The target, a PASTA domain-containing protein from Clostridia: MRNVEGLELSAAINALEADGIQVTTIEVSSRKGVDGDERRVVRAKQTGENSAELTFAVFKTRIDAPEE

The starting design, an 82-residue minibinder: SFSEEEIFEILVTLIKIVLSFLGEHSEDSEDIEELAEEAEKAKTKKEMKKIMKKVLKKLKKKGFIDLYENAQDIFENVFELL

In silico complex, binder last:
Amino acid sequence: MRNVEGLELSAAINALEADGIQVTTIEVSSRKGVDGDERRVVRAKQTGENSAELTFAVFKTRIDAPEE
Amino acid sequence: SFSEEEIFEILVTLIKIVLSFLGEHSEDSEDIEELAEEAEKAKTKKEMKKIMKKVLKKLKKKGFIDLYENAQDIFENVFELL
Repeated sequence: MRNVEGLELSAAINALEADGIQVTTIEVSSRKGVDGDERRVVRAKQTGENSAELTFAVFKTRIDAPEE
Repeated sequence: SFSEEEIFEILVTLIKIVLSFLGEHSEDSEDIEELAEEAEKAKTKKEMKKIMKKVLKKLKKKGFIDLYENAQDIFENVFELL
């Protein structure tokens, strides 16, 4: 199975599905209404010959960094 | 459930994702690369927690407060599985 860790979730799913792998997903982050969220794969586990489980987290990556 | 080894791998990947965001939005590329290397070499809970704290401190110093709070919550939730 190709390495998809660190990819955006949708890109990871698309890549694995193109390889004929069925994907299930698990979220491990806390979501609190963040605009522009990115879902990034933090762990990929092959669960069968043609199946994988992707663990992802939701990051607030809109960098609107106010001054301290 | 996740094994201790799997949780460690998740933490390393979480750190690298946060460092990738920092690299896109700061000029501290050498510091960021050094932290990523430290995370890959971490072999104990204590070493990992130290690196997590360094990454969070950098986020806060750069003024990325929302991402700092977000990443802190994620790190703590995953680290507690150890």

The site spreads across the target's strands, including R40, V42, R43, K45, T55 and F59, and onto loops carrying E5, S30, K60 and I63. The binder meets it mainly with helices 1 and 4. All structures and outcomes here are computed predictions, untested by experiment. Each variant is built from the best design so far, called the parent, and compared with it; changes are always to the binder.

Does the L14→I variant gain or lose affinity? In helix 1, L14 rests against the target's V42 and F59.

Result: It gains predicted affinity and becomes the parent. I14 touches the same partners, while binder L67 picks up target T61 and binder I74 leaves target S29. Isoleucine's shape may suit this hydrophobic patch better, though its own contacts don't explain the gain.

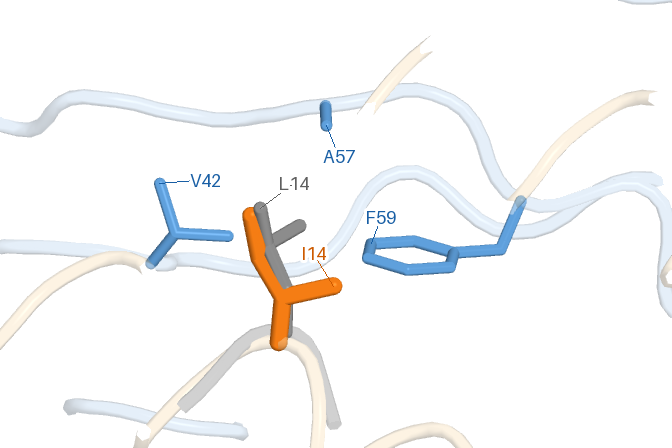
L14→I, with the old side chain gray, the new one orange, and target V42, A57 and F59 blue. Only one of the repeated predictions is pictured each time, with dashes for its possible hydrogen bonds; only those that persist from model to model count as bonds in the text.

What does I10→M do to affinity? One turn earlier in helix 1, I10 lies against target V42 and R43.

Result: It raises predicted affinity and is carried forward. M10 keeps those contacts and reaches target T55, and binder F2 meets target V28. The longer, flexible side chain probably lies across more of the strand surface in this parent.

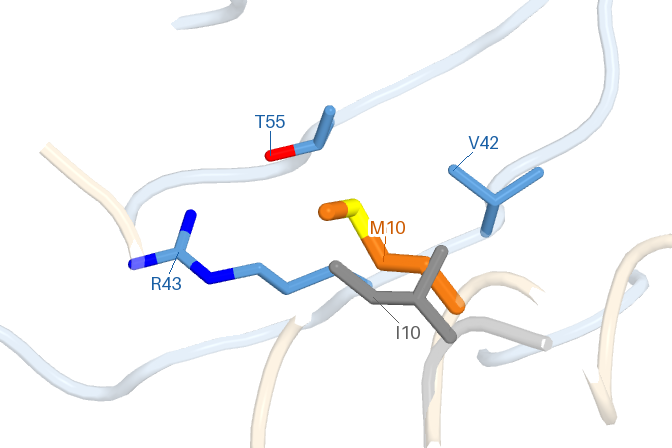
I10→M beside target V42, R43 and T55.

Weaker or stronger: the binder with E9→N/T13→N/D66→G/E69→D? In helix 1, E9 grazes target V42 and T13 sits against it. In helix 4, D66 brushes target K60 and E69 has no lasting contact.

Result: Stronger, by prediction, and this becomes the parent. N9 and N13 both hydrogen-bond to target E5, and N13 also bonds to the backbone of target V42. G66 and D69 add no contacts, while binder V18 and L67 settle against target F59. The new hydrogen bonds and the removal of a negative charge near target E5 are plausible causes, but no single change can take the credit.

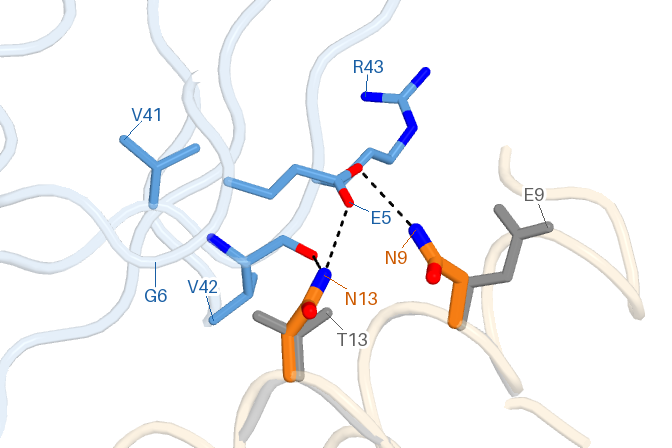
T13→N and E9→N near target E5, G6, V41, V42 and R43.

Is E34→K an upgrade for binding? E34, in helix 2, makes no stable contact with the target.

Result: No, it's predicted to be a sideways move, and the parent stays. K34 also goes without a partner, so the charge reversal is probably too remote to matter.

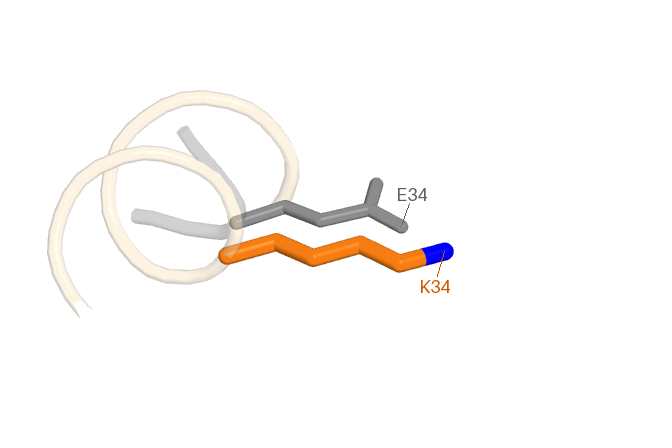
E34→K, with no target residue close enough to draw.

How does F64→H/G66→F/L67→N/N77→K compare with the parent in affinity? The binder's loop residue F64 leans on target I63. In helix 4, G66 skims target K60, L67 covers target F59, K60 and T61, and N77 grazes target S29 and S30.

Result: Its predicted affinity falls short, so it is set aside. H64 still meets target I63, F66 rests on target K60 and K77 on target S30, but N67 retains only target K60. Losing leucine's hydrophobic cover may be the cost, though the changes aren't tested separately.

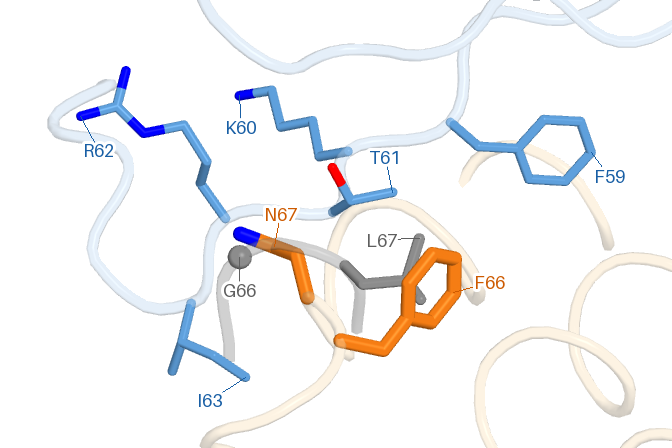
L67→N and G66→F alongside target F59, K60, T61 and I63.

What is the net effect on binding of F2→V/E6→R/M10→Q/V18→A? Loop residue F2 touches target R43. In helix 1, E6 forms salt bridges with target R43 and K45, M10 spans target V42, R43 and T55, and V18 meets target F59.

Result: A large net loss in predicted binding; the parent stands. V2 and A18 fall out of contact, Q10 keeps only target R43, and R6 puts a positive charge beside that same arginine. Repulsion and thinner packing probably both contribute.

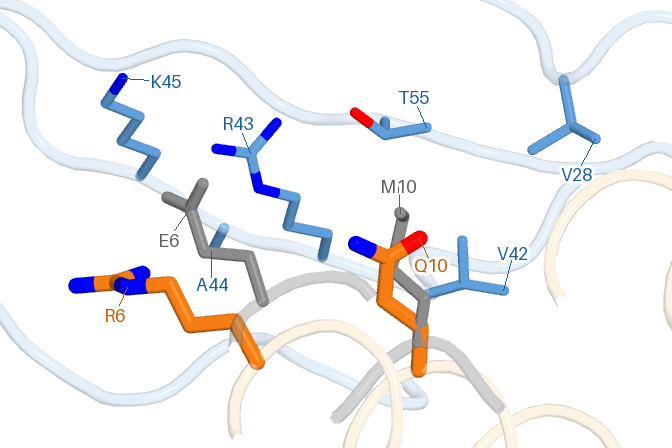
M10→Q and E6→R facing target V42, R43, K45 and T55.

Does the M10→I/S20→D/S26→G/Y68→K variant gain or lose affinity? M10 lies across target V42, R43 and T55. S20 in helix 1, S26 in a loop and Y68 in helix 4 have no regular target partners.

Result: Neither; predicted affinity is conserved, and the parent is kept. I10 gives up target T55, and D20 just reaches target R40. Since methionine beat isoleucine earlier, either the other changes compensate or its advantage depends on the surrounding sequence.

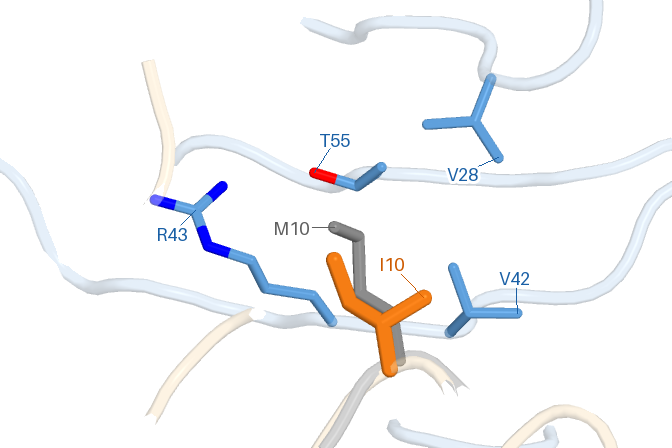
M10→I with target V28, V42, R43 and T55.

What does N70→M do to affinity? From helix 4, N70 hydrogen-bonds to the backbone of target V58 and K60 and nestles against target F59 and K60.

Result: It lowers predicted affinity sharply and is dropped. M70 keeps the packing but cannot make those hydrogen bonds. Among other shifts, binder L67 loses target F59 and K60, and binder N9 loses its bond to target E5. Asparagine's amide probably pins helix 4 to the target backbone in a way that hydrophobic contact cannot replace.

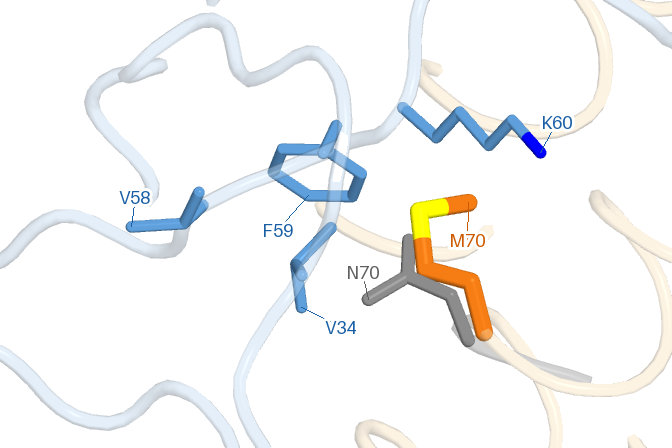
N70→M next to target V58, F59 and K60.

Weaker or stronger: the binder with K58→Q? K58 sits in helix 3, without a consistent target contact.

Result: Neither, as modelled, so the parent remains. Q58 doesn't engage the target either, which likely explains why removing the charge matters so little.

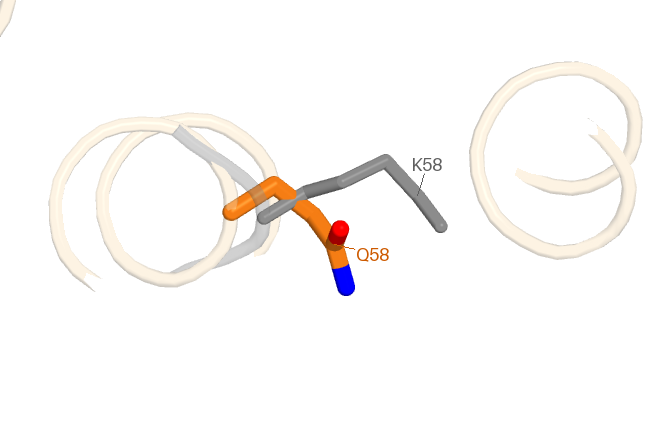
K58→Q, with no target residue near enough to appear.

Is I17→Y an upgrade for binding? I17, in helix 1, fits against target G6, R40 and F59.

Result: No, it's a predicted downgrade and isn't kept. Y17 hydrogen-bonds to target E38 and touches target R40, F59 and T61, but leaves target G6. Binder V18 also loses target F59, and binder L67 loses target K60. The bulky ring may disturb neighbouring packing by more than its hydrogen bond repays.

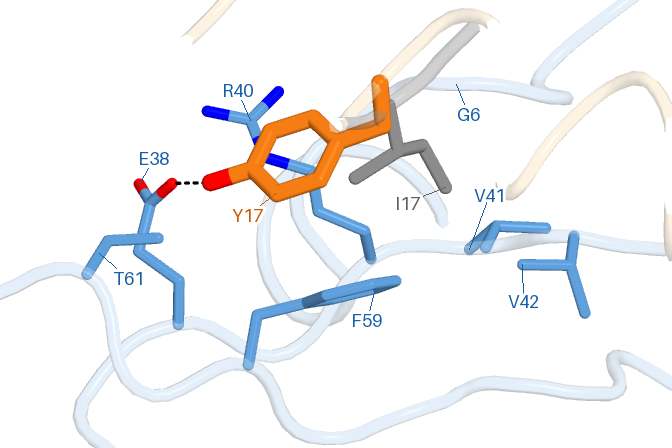
I17→Y among target G6, E38, R40, F59 and T61.

How does the E6→L variant compare with the parent in affinity? Early in helix 1, E6 pairs with the positive charges of target R43 and K45.

Result: It falls far short in predicted affinity, and E6 stays. L6 rests on target R43, but the salt bridges vanish, as do binder F2's contact with that arginine and binder N9's bond to target E5. Here position 6 changes alone, strongly suggesting that this basic patch needs an acidic partner.

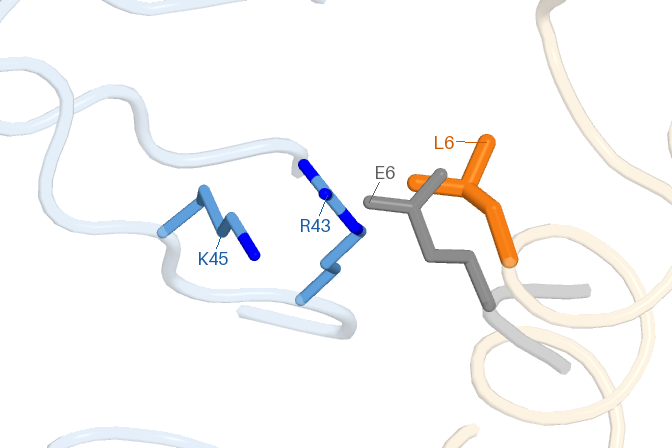
E6→L opposite target R43 and K45.

What is the net effect on binding of F2→M/N9→D/N13→W/K62→S? F2 lies against target R43, N9 and N13 hydrogen-bond to target E5, and N13 also bonds to the backbone of target V42. K62, in helix 3, has no steady partner on the target.

Result: A net loss in computed binding, so the parent holds. M2 still touches target R43 and S62 stays out of contact. W13 spreads over target E5, G6 and V42 without the hydrogen bonds, while D9 only grazes target V42. The lost bonds and an acid near target E5 are likely culprits, though their shares can't be separated.

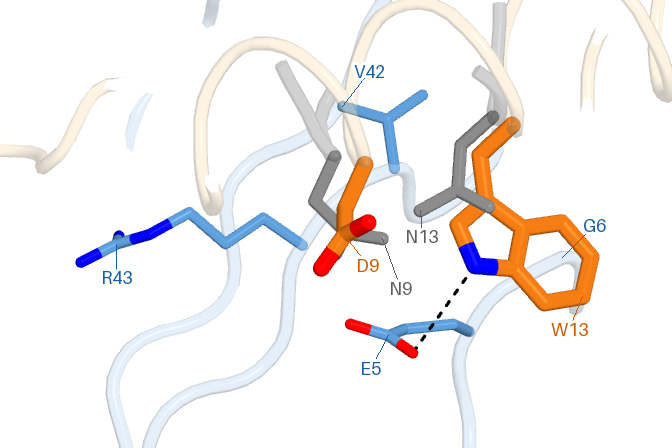
N13→W and N9→D by target E5, G6, V42 and R43.

Does the S20→E variant gain or lose affinity? S20, late in helix 1, doesn't reliably touch the target.

Result: Neither; modelled affinity is conserved, and the change isn't adopted. E20 forms a salt bridge with target R40, binder H25 meets target P66, and binder F64 meets target D64 and P66. A salt bridge at the rim may gain little over the same charges interacting with water.

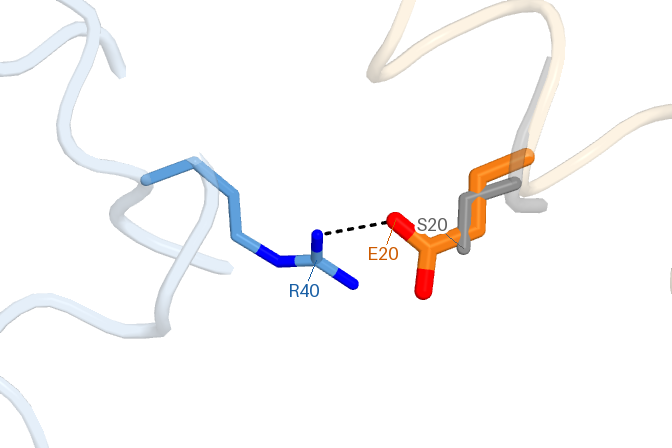
S20→E near target R40.

What does D73→E do to affinity? In helix 4, D73 only brushes target S30.

Result: Nothing meaningful; predicted affinity holds steady, and the parent is unchanged. The longer E73 hydrogen-bonds to target S30, but restraining a flexible side chain may cost about as much as that bond provides.

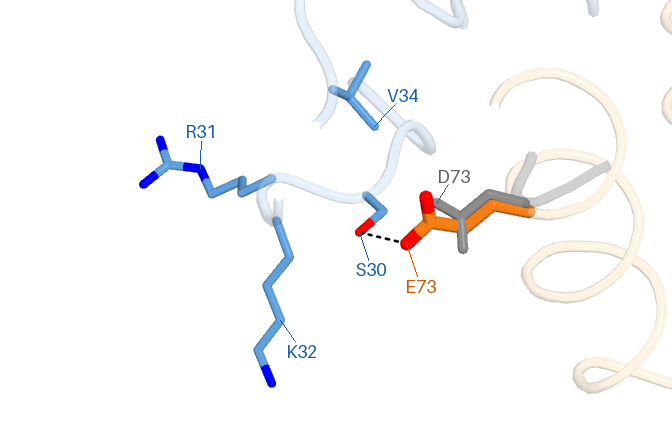
D73→E beside target S30, R31, K32 and V34.

Weaker or stronger: the binder with N70→D? N70 is the helix 4 residue whose amide bonds to the backbone of target V58 and K60.

Result: Weaker in the prediction, so N70 is retained. D70 keeps the packing and the bond to target K60 but loses the bond to target V58, and binder L67 slips off target K60 and T61. Aspartate has nearly asparagine's shape and accepts hydrogen bonds, but when charged it cannot donate them. Together with the larger loss for methionine, this suggests the site rewards both a donor and an acceptor.

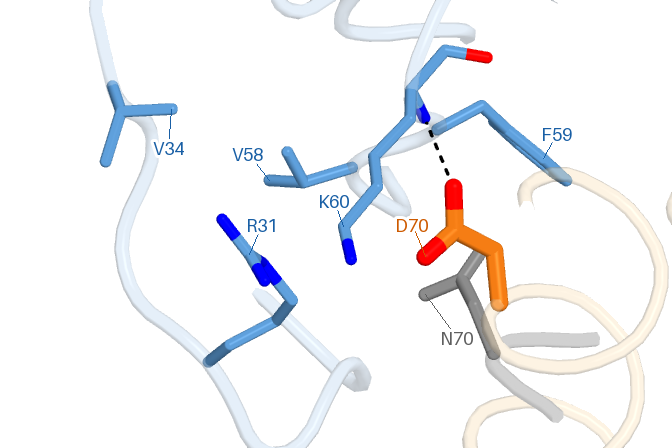
N70→D with target R31, V34, V58, F59 and K60.

Is N9→T/I17→V/I74→V/N77→D an upgrade for binding? N9 bonds to target E5, and I17 touches target G6, R40 and F59. In helix 4, I74 sits on target A57 and F59, while N77 skims target S29 and S30.

Result: No, it's computed to be a sideways move, and the parent carries on. T9 loses the hydrogen bond, V17 loses target G6, and V74 trades target F59 for S29. Meanwhile D77 hydrogen-bonds to target S29 and forms a salt bridge with target R31. The gains and losses may cancel, or each may be small.

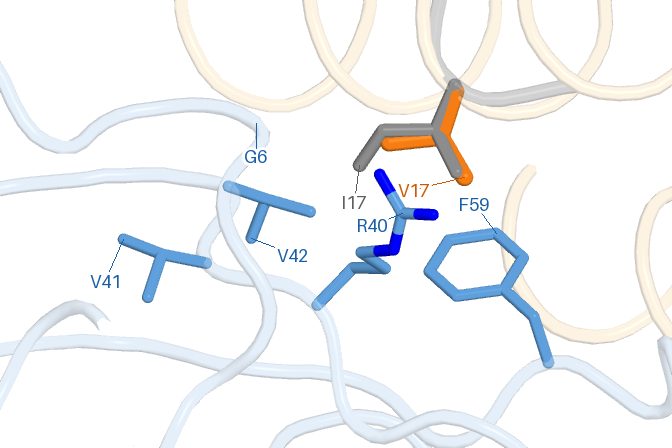
I17→V amid target G6, R40, V42 and F59.

How does the D73→N variant compare with the parent in affinity? D73 makes only glancing contact with target S30.

Result: It matches the parent closely in predicted affinity and doesn't replace it. N73 lightly touches target S30, R31 and K32, and binder H25 meets target I63. With aspartate, glutamate and asparagine faring alike, neither charge nor reach seems decisive here.

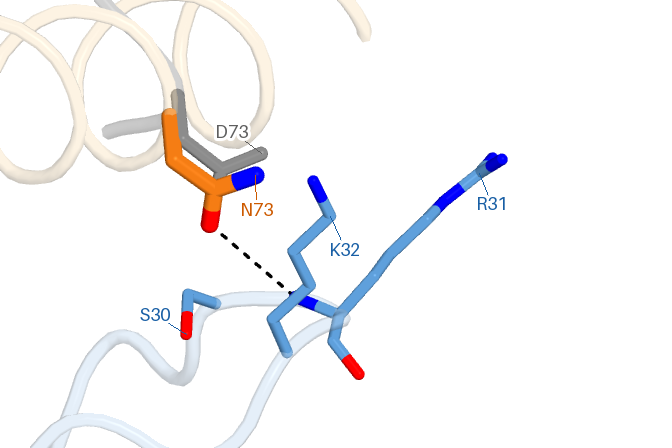
D73→N alongside target S30, R31 and K32.

What is the net effect on binding of V18→K? In helix 1, V18 sits against target F59.

Result: A net loss in predicted binding, and the parent is kept. K18 still touches target F59 and adds a hydrogen bond to the backbone of target K60, but binder L67 loses target F59 and T61. A long, charged side chain probably disrupts this hydrophobic cluster and is costly to pull out of water.

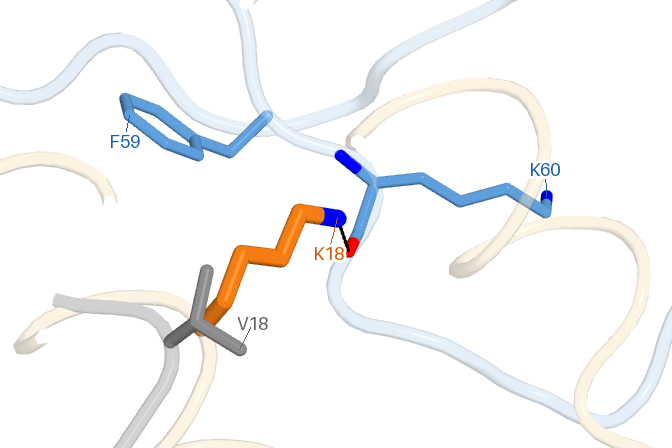
V18→K next to target F59 and K60.

The best design overall comes from the third variant and carries E9→N/I10→M/T13→N/L14→I/D66→G/E69→D. It is predicted to bind far better than the starting design, and its interface is modelled with confidence.

Its sequence: SFSEEEIFNMLVNIIKIVLSFLGEHSEDSEDIEELAEEAEKAKTKKEMKKIMKKVLKKLKKKGFIGLYDNAQDIFENVFELL

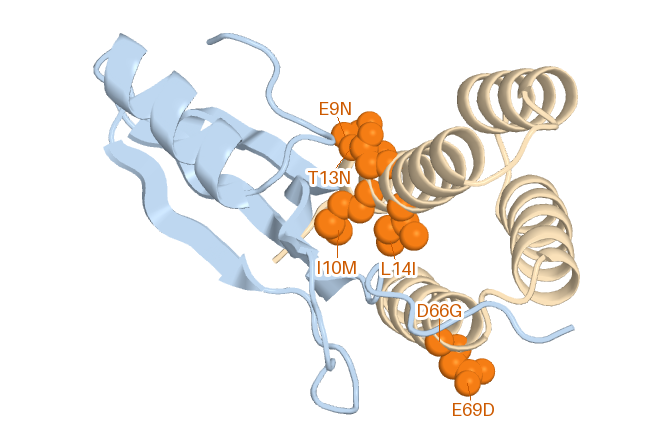
The whole final complex, with the target pale blue, the binder pale orange, and side chains that differ from the start as orange spheres.

So what does this target want? The predictions most clearly favor well-matched polar anchors: glutamate at binder position 6 facing target R43 and K45, and asparagine at 70 bonding to the backbone of target V58 and K60. Asparagines at binder positions 9 and 13 appear to suit target E5 and the nearby backbone, although that evidence comes from grouped changes, and one variant loses N9 at no net cost.

Around these anchors, the predictions favor medium-sized hydrophobic side chains over target V42 and F59. On the binder, that means isoleucine at 14 and methionine at 10, though the latter's edge may depend on context, with I17, V18, L67 and I74 completing the patch.

They disfavor a hydrophobic replacement for either anchor, aspartate at 70, a bulky ring at 17 and lysine at 18. Extra polar contacts from binder positions 20 and 73 bring no clear predicted benefit, and neither do charge changes away from the site. In these models, a new hydrogen bond is a poor trade when it unsettles the packing around target F59.